The surface this antibody Fv covers is a loop rich in aromatic and nonpolar side chains, the helix that follows it, and the edge of another helix. It belongs to a bacterial sulfurtransferase of the TusA family.

Here is the target: MTGKTAFDREVDCYGLWCPMPIVKASEEMTRMEAGSVLKIISTDSAAEEDFRAWSRKTGNAFLECTRDGELLEIYIRKGA

And here is our starting design: VH: EVQLVESGGGLVQPGGSLRLSCAASGFTLSLYLIHWVRQAPGKGLEWVASINSNIDFKSYADSVKGRFTISADTSKNTAYLQMNSLRAEDTAVYYCARDYQTYIDYWGQGTLVTVSS VL: DIQMTQSPSSLSASVGDRVTITCRASQSIRKYLAWYQQKPGKAPKLLIYSASSLQSGVPSRFSGSRSGTDFTLTISSLQPEDFATYYCQQNRRLPLTFGQGTKVEIK

Predicted structure:
């Protein structure tokens, strides 16, 4: 079963290393409305913890991280 | 329109200091990754330092660590490069560059730094 | 650090020629490569991002391609305004690294 969390925008960070995934995602967030969901595609093994920490600091909601091999799909809702 | 304007270059003796400024317009500087990239006369491009104030990130090339400090003033929409203990090999045109989505899409015109006795 | 090896270091060509410049990464950088054009006394200008995507406002005679860690910039029909130095740059990770440049000169 391949049910997926709904999202409004997607950012591709496949193969990027710190800090590039956070930089890229933060830039996309500036173009989003509050309550919208960003999906981040990453292969950086540290990305889940980095995005959890970033979400806490910025008031965004970390919704989910799913893993398929080296592939991470991270979902974050933009706060107010 | 997006613009970056560097200033603060000049002639300085070895061991001296300079502060470069990169005044941004047409975008909020603190929301982007900003690079300093230099080019020695007749040579290629060399990355020097980066800042993203929004995520509290700074990074430096090994050749300048401990001597150069990158910073930004959000209220002035300006990035700075403080260069201390300057050496002859630091002689270059210094460009300020905006990174968007992992690619540099805008460059300033550059400011020349000459380190000479 | 990721080294970018660019070739040739210079070439001579005539208006209308097809020009090919290559860049090799010392390790996989996937699509995270950009091409820049620099004219004397001017700042670099972005031509190609993501290895093959054309930046807005750049003529369609410019194209980029990738095969593994080898990247190619092609100018299909060289124009007088294309005489410049071209640089590749990887942006997969810091430190950002550039090829040493390819100067395209009039024959």
């Amino acid at each position: 079963m391949t049910g997926k969390t709904a999202f409004d925008r997607e950012v591709d960070c496949y193969g990027l290393w710190c800090p590039m995934p956070i930089v890229k995602a933060s830039e996309e967030m500036t173009r989003m409305e509050a309550g919208s969901v960003l999906k981040i595609i990453s292969t950086d093994s540290a990305a889940e913890e980095d995005f959890r920490a970033w979400s806490r600091k910025t008031g965004n909601a970390f919704l989910e991280c799913t893993r398929d091999g080296e592939l991470l799909e991270i979902y974050i809702r933009k706060g107010a | 329109e997006v613009q970056l304007v560097e200033s603060g270059g000049g002639l300085v003796q070895p061991g001296g200091s300079l502060r470069l400024s990169c005044a941004a317009s047409g975008f909020t500087l603190s929301l982007y990754l900003i690079h300093w990239v230099r080019q020695a006369p007749g040579k290629g491009l060399e990355w020097v330092a980066s800042i993203n104030s929004n995520i509290d990130f700074k990074s430096y090339a090994d050749s300048v660590k401990g001597r150069f400090t990158i910073s930004a003033d959000t209220s002035k929409n300006t990035a700075y490069l403080q260069m201390n203990s300057l050496r002859a090999e630091d002689t270059a045109v210094y460009y300020c560059a905006r990174d968007y989505q992992t690619y540099i899409d805008y460059w300033g015109q550059g400011t020349l730094v000459t380190v000479s006795s | 650090d990721i080294q970018m090896t660019q070739s040739p270091s210079s070439l001579s060509a005539s208006v209308g020629d097809r020009v090919t410049i290559t860049c090799r990464a010392s390790q996989s950088i996937r699509k995270y490569l950009a091409w820049y054009q620099q004219k004397p006394g001017k700042a670099p200008k972005l031509l190609i991002y993501s290895a093959s995507s054309l930046q807005s406002g750049v003529p369609s005679r410019f194209s980029g391609s990738r095969s593994g860690t080898d990247f190619t910039l092609t100018i299909s029909s060289l124009q007088p305004e294309d005489f410049a130095t071209y640089y590749c740059q990887q942006n997969r990770r810091l430190p950002l690294t550039f090829g040493q440049g390819t100067k395209v000169e009039i024959k």

Every structure here is predicted, and every verdict on binding is calculated from those models, not measured. Numbering runs sequentially along each chain. Binder residues carry VH or VL, and the rest are the target's. We compare each mutant with the best design so far, the reference.

## VH position 52

We begin in CDR-H2 with VH p.Asn52Met, which ranks better and becomes the reference. The asparagine only grazes Val23 on the target's helix, whereas methionine settles against it. Nearby, VH Asn54 gains a hydrogen bond to Ser26, although VH Gln101 loses its packing against Lys24. A nonpolar partner for valine is plausibly part of the benefit.

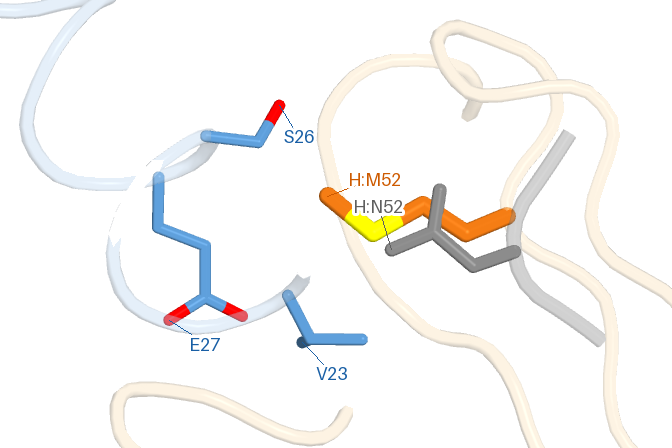
VH p.Asn52Met, with the old side chain gray, the new one orange, and target residues Val23, Ser26 and Glu27 blue. Each close-up shows one of several predicted models, with close polar atoms joined by dashes; some don't hold up in repeat predictions, and the text doesn't count them.

## VH position 99

In CDR-H3, VH p.Asp99Ser is favored by the calculation, and we keep it. The aspartate holds a negative charge close to Glu27. Serine is neutral and just brushes that glutamate, while VH Tyr100 gains contact with it. The likely explanation is relief of charge repulsion.

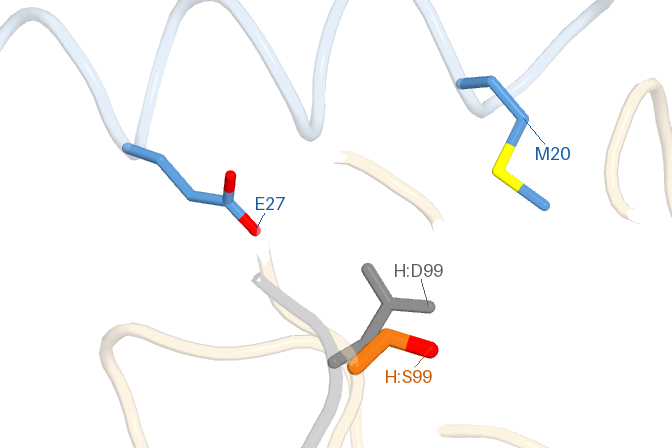
VH p.Asp99Ser beside Met20 and Glu27.

## Asparagine at VL 92

Over in CDR-L3, VL p.Arg92Asn ranks about the same, so the reference stands. Arginine lies against Gly15 and Trp17 in the target's loop and hydrogen-bonds to the backbone of each. Asparagine keeps the bonds and gives up the packing, which suggests that this packing is dispensable.

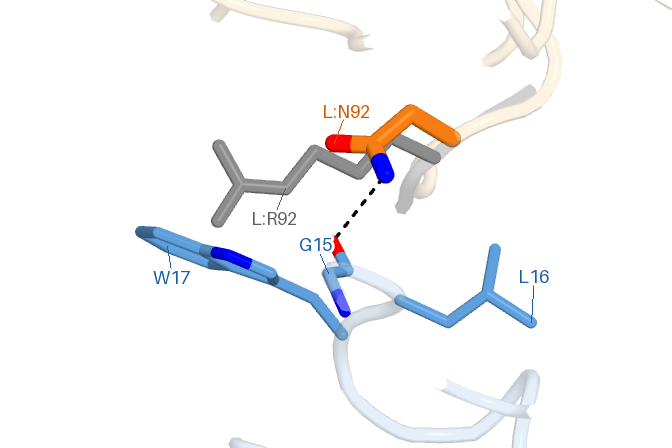
VL p.Arg92Asn with Gly15, Leu16 and Trp17.

## VH position 33

Next comes VH p.Leu33Arg in CDR-H1. It ranks far worse and is dropped. Leucine rests against Val23, but the arginine cannot be placed reliably, so we have no new contacts to read. Presumably a long, charged side chain is a poor match for this nonpolar spot.

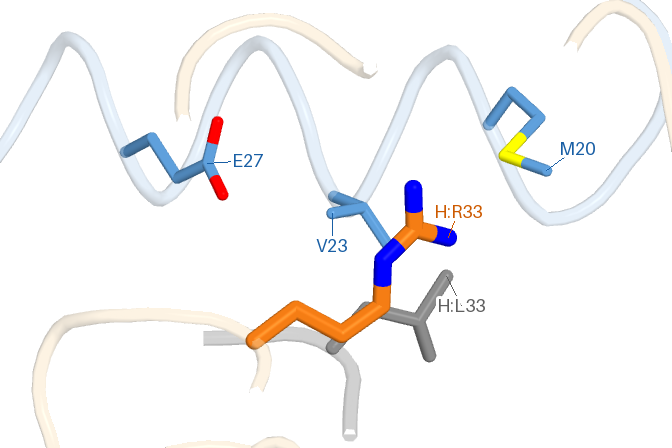
VH p.Leu33Arg near Met20, Val23 and Glu27.

## VH position 56

With VH p.Asp56Glu in CDR-H2, the ranking hardly moves, and aspartate stays. Both acids form a salt bridge with Lys57, though only aspartate also nestles against it. The charge pairing seems to accommodate an extra methylene without profiting from it.

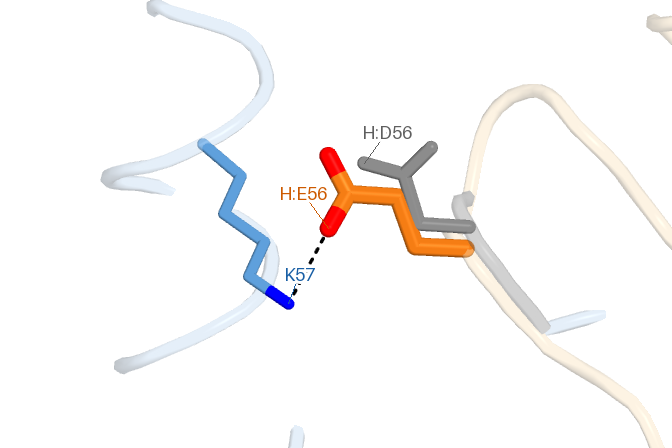
VH p.Asp56Glu and Lys57.

## VH 52 with VL 92

Now we combine VH p.Met52Ser with VL p.Arg92Phe. The pair comes out level with the reference, and neither is kept. Serine retains only a glancing contact with Val23. Phenylalanine lies over Gly15 and Leu16, without the hydrogen bonds arginine makes to the loop. Meanwhile VH Leu33 and VH Ile55 pick up Pro19, and VL Tyr32 loses its bond to Tyr14. Gains may offset losses, and at least in this combination the methionine is replaceable.

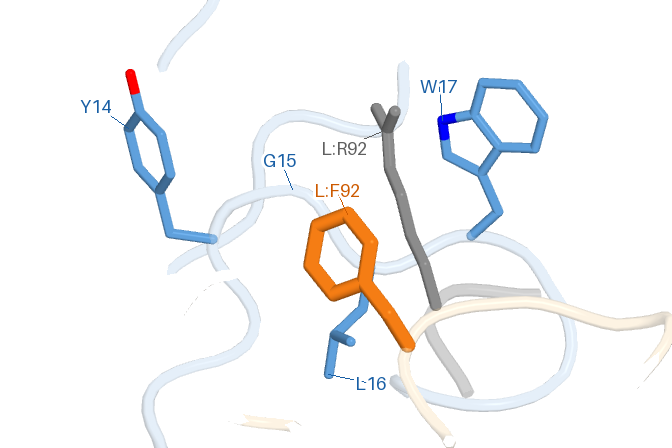
VL p.Arg92Phe in the double mutant, with Tyr14, Gly15, Leu16 and Trp17.

## Lysine at VL 92

VL p.Arg92Lys is neither favored nor disfavored, leaving the reference as it is. Lysine preserves the positive charge, along with the packing and main-chain hydrogen bond at Trp17, but lets go of Gly15. Those Gly15 contacts appear to count for little.

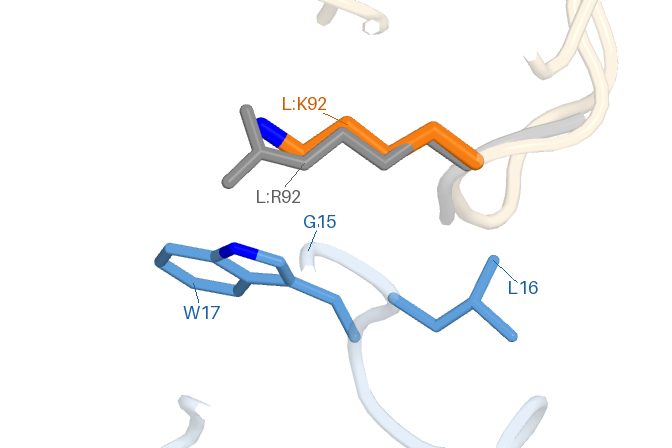
VL p.Arg92Lys alongside Gly15, Leu16 and Trp17.

## Phenylalanine at VL 92

What about VL p.Arg92Phe on its own? It ranks about even and is not retained. Again the ring trades the loop hydrogen bonds for contact with Gly15 and Leu16. The heavy chain gains contacts with Cys18, Pro19 and Ile22, while losing hydrogen bonds to Ser26 and Glu27. This looks like a different arrangement of similar worth.

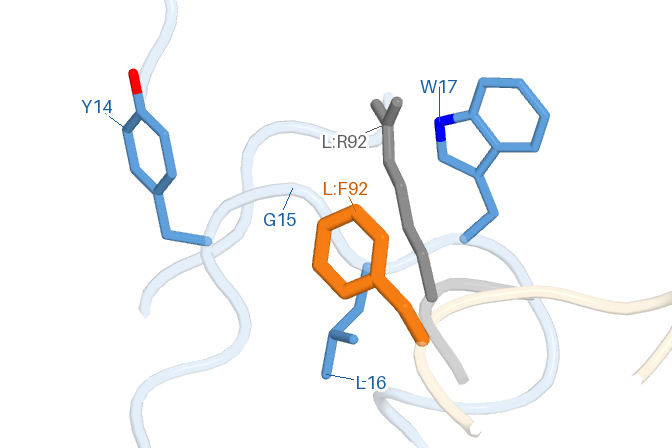
VL p.Arg92Phe alone, with Tyr14, Gly15, Leu16 and Trp17.

## Serine at VL 92

At the same site, VL p.Arg92Ser ranks better, giving us a new reference. Of arginine's contacts, only the main-chain hydrogen bond with Trp17 survives. A small side chain may fit more comfortably beside the loop, but the contacts themselves do not explain the gain.

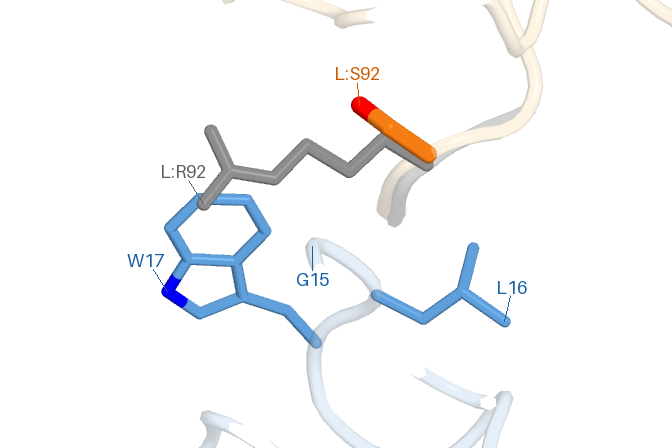
VL p.Arg92Ser next to Gly15, Leu16 and Trp17.

## VH 56 with VH 103

This mutant pairs VH p.Asp56Trp in CDR-H2 with VH p.Tyr103Ile in CDR-H3. The calculation favors it, and both mutations go forward. Tryptophan gives up the salt bridge and spreads across Lys57 and Thr58. Remember that lysine has a long hydrocarbon stem, which can suit an aromatic ring. Neither residue at VH 103 makes lasting contact with the target. It is tempting to credit the tryptophan, but no mutant separates the two changes.

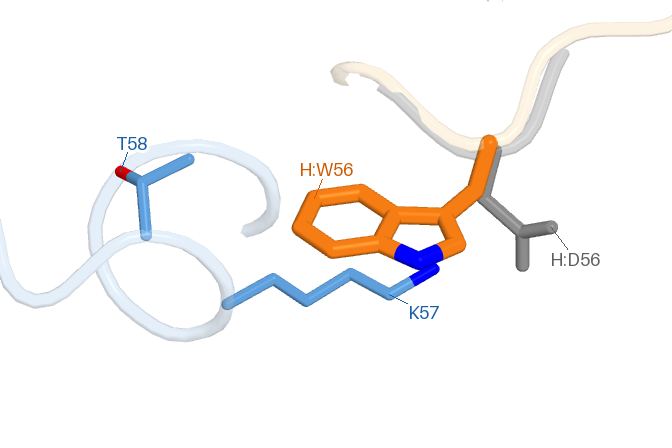
VH p.Asp56Trp with Lys57 and Thr58.

## Histidine at VL 32

Moving to CDR-L1, VL p.Tyr32His leaves the ranking essentially unchanged, so tyrosine remains. Histidine still hydrogen-bonds to the Tyr14 backbone and covers Gly15 and Leu16, losing just the packing against Tyr14. A smaller ring can apparently do most of the job.

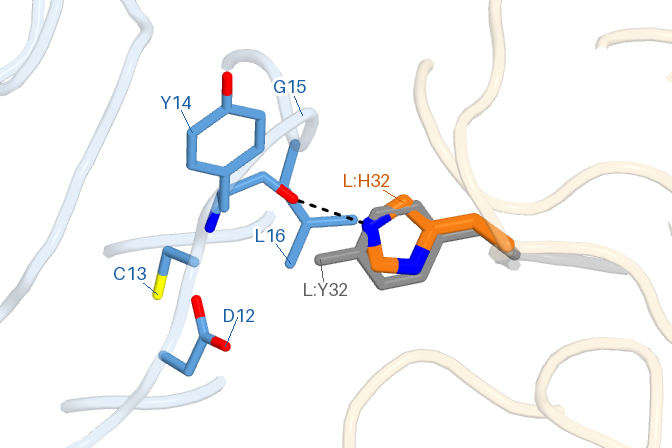
VL p.Tyr32His and the target stretch from Asp12 to Leu16.

## VL 92 with VL 94

Together in CDR-L3, VL p.Ser92Val and VL p.Leu94Arg are strongly disfavored, and we discard them. Valine maintains the main-chain bond with Trp17. Leucine touches both Pro19 and Met20, but arginine reaches only Pro19, and VL Tyr32 also loses its packing against Tyr14 and Gly15. Placing a charge on a nonpolar patch is a plausible cause, although the branched valine could share the blame.

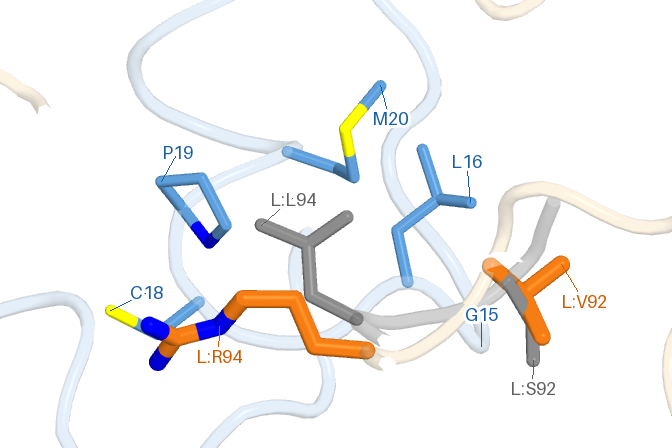
VL p.Ser92Val and VL p.Leu94Arg with Gly15, Leu16, Cys18, Pro19 and Met20.

## Position 32 in both chains

VH p.Tyr32Lys in CDR-H1 and VL p.Tyr32Trp in CDR-L1 jointly rank on a par with the reference, and are set aside. Lysine makes fuller contact with Glu27 than tyrosine does. Tryptophan holds on to Gly15, Leu16 and the Tyr14 backbone, and extends to Asp12, which also gains a salt bridge from VL Lys31. Notice that added contacts need not mean stronger predicted binding.

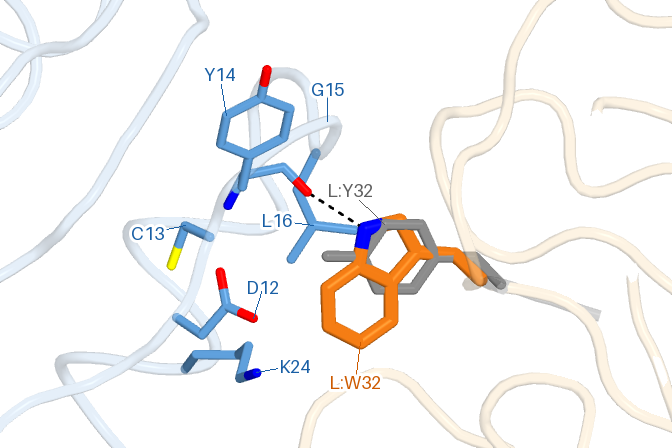
VL p.Tyr32Trp with Asp12 through Leu16, and Lys24.

## VH 33 with VH 100

Take VH p.Leu33Asp in CDR-H1 with VH p.Tyr100Lys in CDR-H3: the mutant ranks far worse, and the reference holds. Leucine's nonpolar contact with Val23 gives way to a negative charge near Glu27. Tyrosine lies along Glu27 and Arg31 and hydrogen-bonds to the latter, whereas lysine merely skims Glu27. The VH Asn54 bond to Ser26 goes too. Repulsion and lost packing could both contribute, and this pair alone cannot apportion the damage.

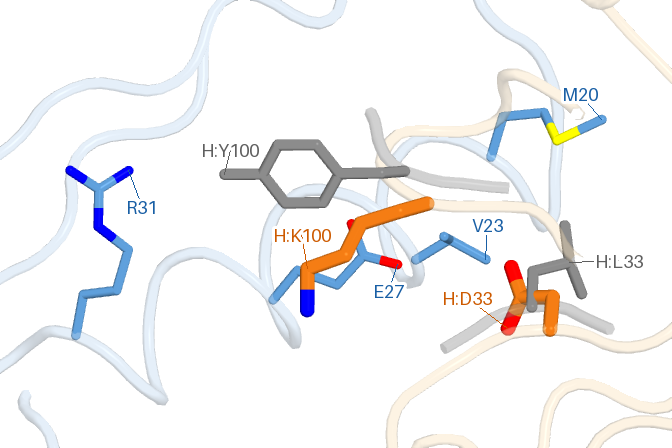
VH p.Leu33Asp and VH p.Tyr100Lys among Met20, Val23, Glu27 and Arg31.

## VH position 100

By itself, VH p.Tyr100Ile makes no real difference to the ranking and is not adopted. Isoleucine loses Arg31 and scarcely reaches Glu27, while VH Tyr32 closes in on that glutamate. So the tyrosine's contacts seem expendable. That points toward VH Asp33 as the trouble in the previous mutant, though lysine at VH 100 might carry its own cost.

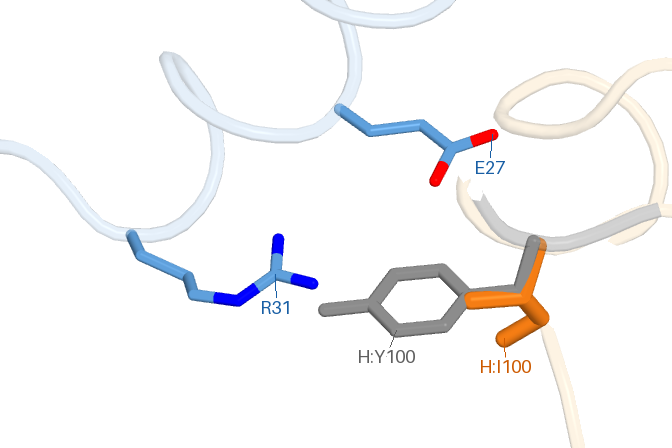
VH p.Tyr100Ile beside Glu27 and Arg31.

## Arginine at VL 32

VL p.Tyr32Arg is disfavored by the calculation, so we keep tyrosine. Arginine retains Leu16 and the Tyr14 backbone bond, and adds a salt bridge and a hydrogen bond to Asp12. However, it stops packing against Tyr14 and Gly15 and brings positive charge near Lys24. Since histidine and tryptophan are tolerated, losing the ring, meeting that charge, or both may outweigh the salt bridge.

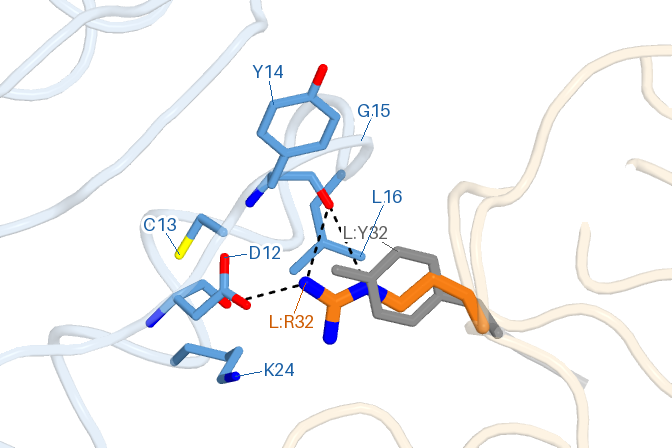
VL p.Tyr32Arg with Lys24 and the stretch from Asp12 to Leu16.

## What the target asks of a binder

The best design carries VH p.Asn52Met, VH p.Asp56Trp, VH p.Asp99Ser, VH p.Tyr103Ile and VL p.Arg92Ser. It ranks far better than the start, and its interface is predicted with confidence.

Its sequence is: VH: EVQLVESGGGLVQPGGSLRLSCAASGFTLSLYLIHWVRQAPGKGLEWVASIMSNIWFKSYADSVKGRFTISADTSKNTAYLQMNSLRAEDTAVYYCARSYQTIIDYWGQGTLVTVSS VL: DIQMTQSPSSLSASVGDRVTITCRASQSIRKYLAWYQQKPGKAPKLLIYSASSLQSGVPSRFSGSRSGTDFTLTISSLQPEDFATYYCQQNSRLPLTFGQGTKVEIK

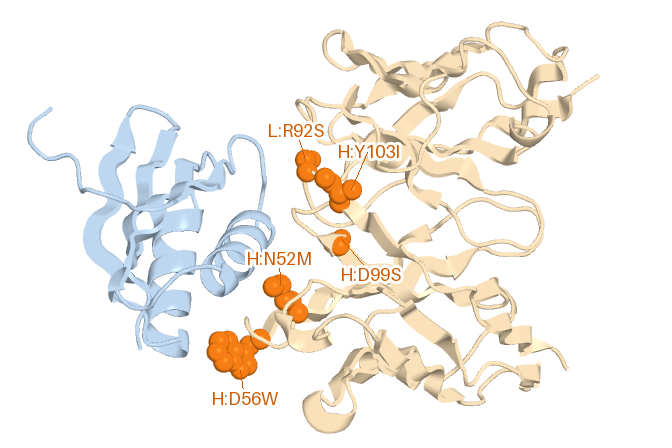
The final complex, with the target pale blue, the binder pale orange, and side chains that differ from the start as orange spheres.

The predictions favor a nonpolar center. VH Leu33, VH Met52 and VH Ile55 gather around Val23, VH Phe57 meets Pro19, and VL Leu94 covers Pro19 and Met20. Along the helix, VH Asn54 and the backbone of VH Gln101 supply hydrogen bonds, and neutral serine is preferred to aspartate at VH 99.

Against the target's loop, they favor an aromatic ring at VL 32 that can bond to the Tyr14 backbone, and serine at the fairly tolerant VL 92. Beside Lys57 and Thr58 they favor VH Trp56, at least in company with VH Ile103.

What they discourage is an acid near Glu27, arginine at VL 32 near Lys24, and charge in place of the leucine at VH 33 or, probably, at VL 94.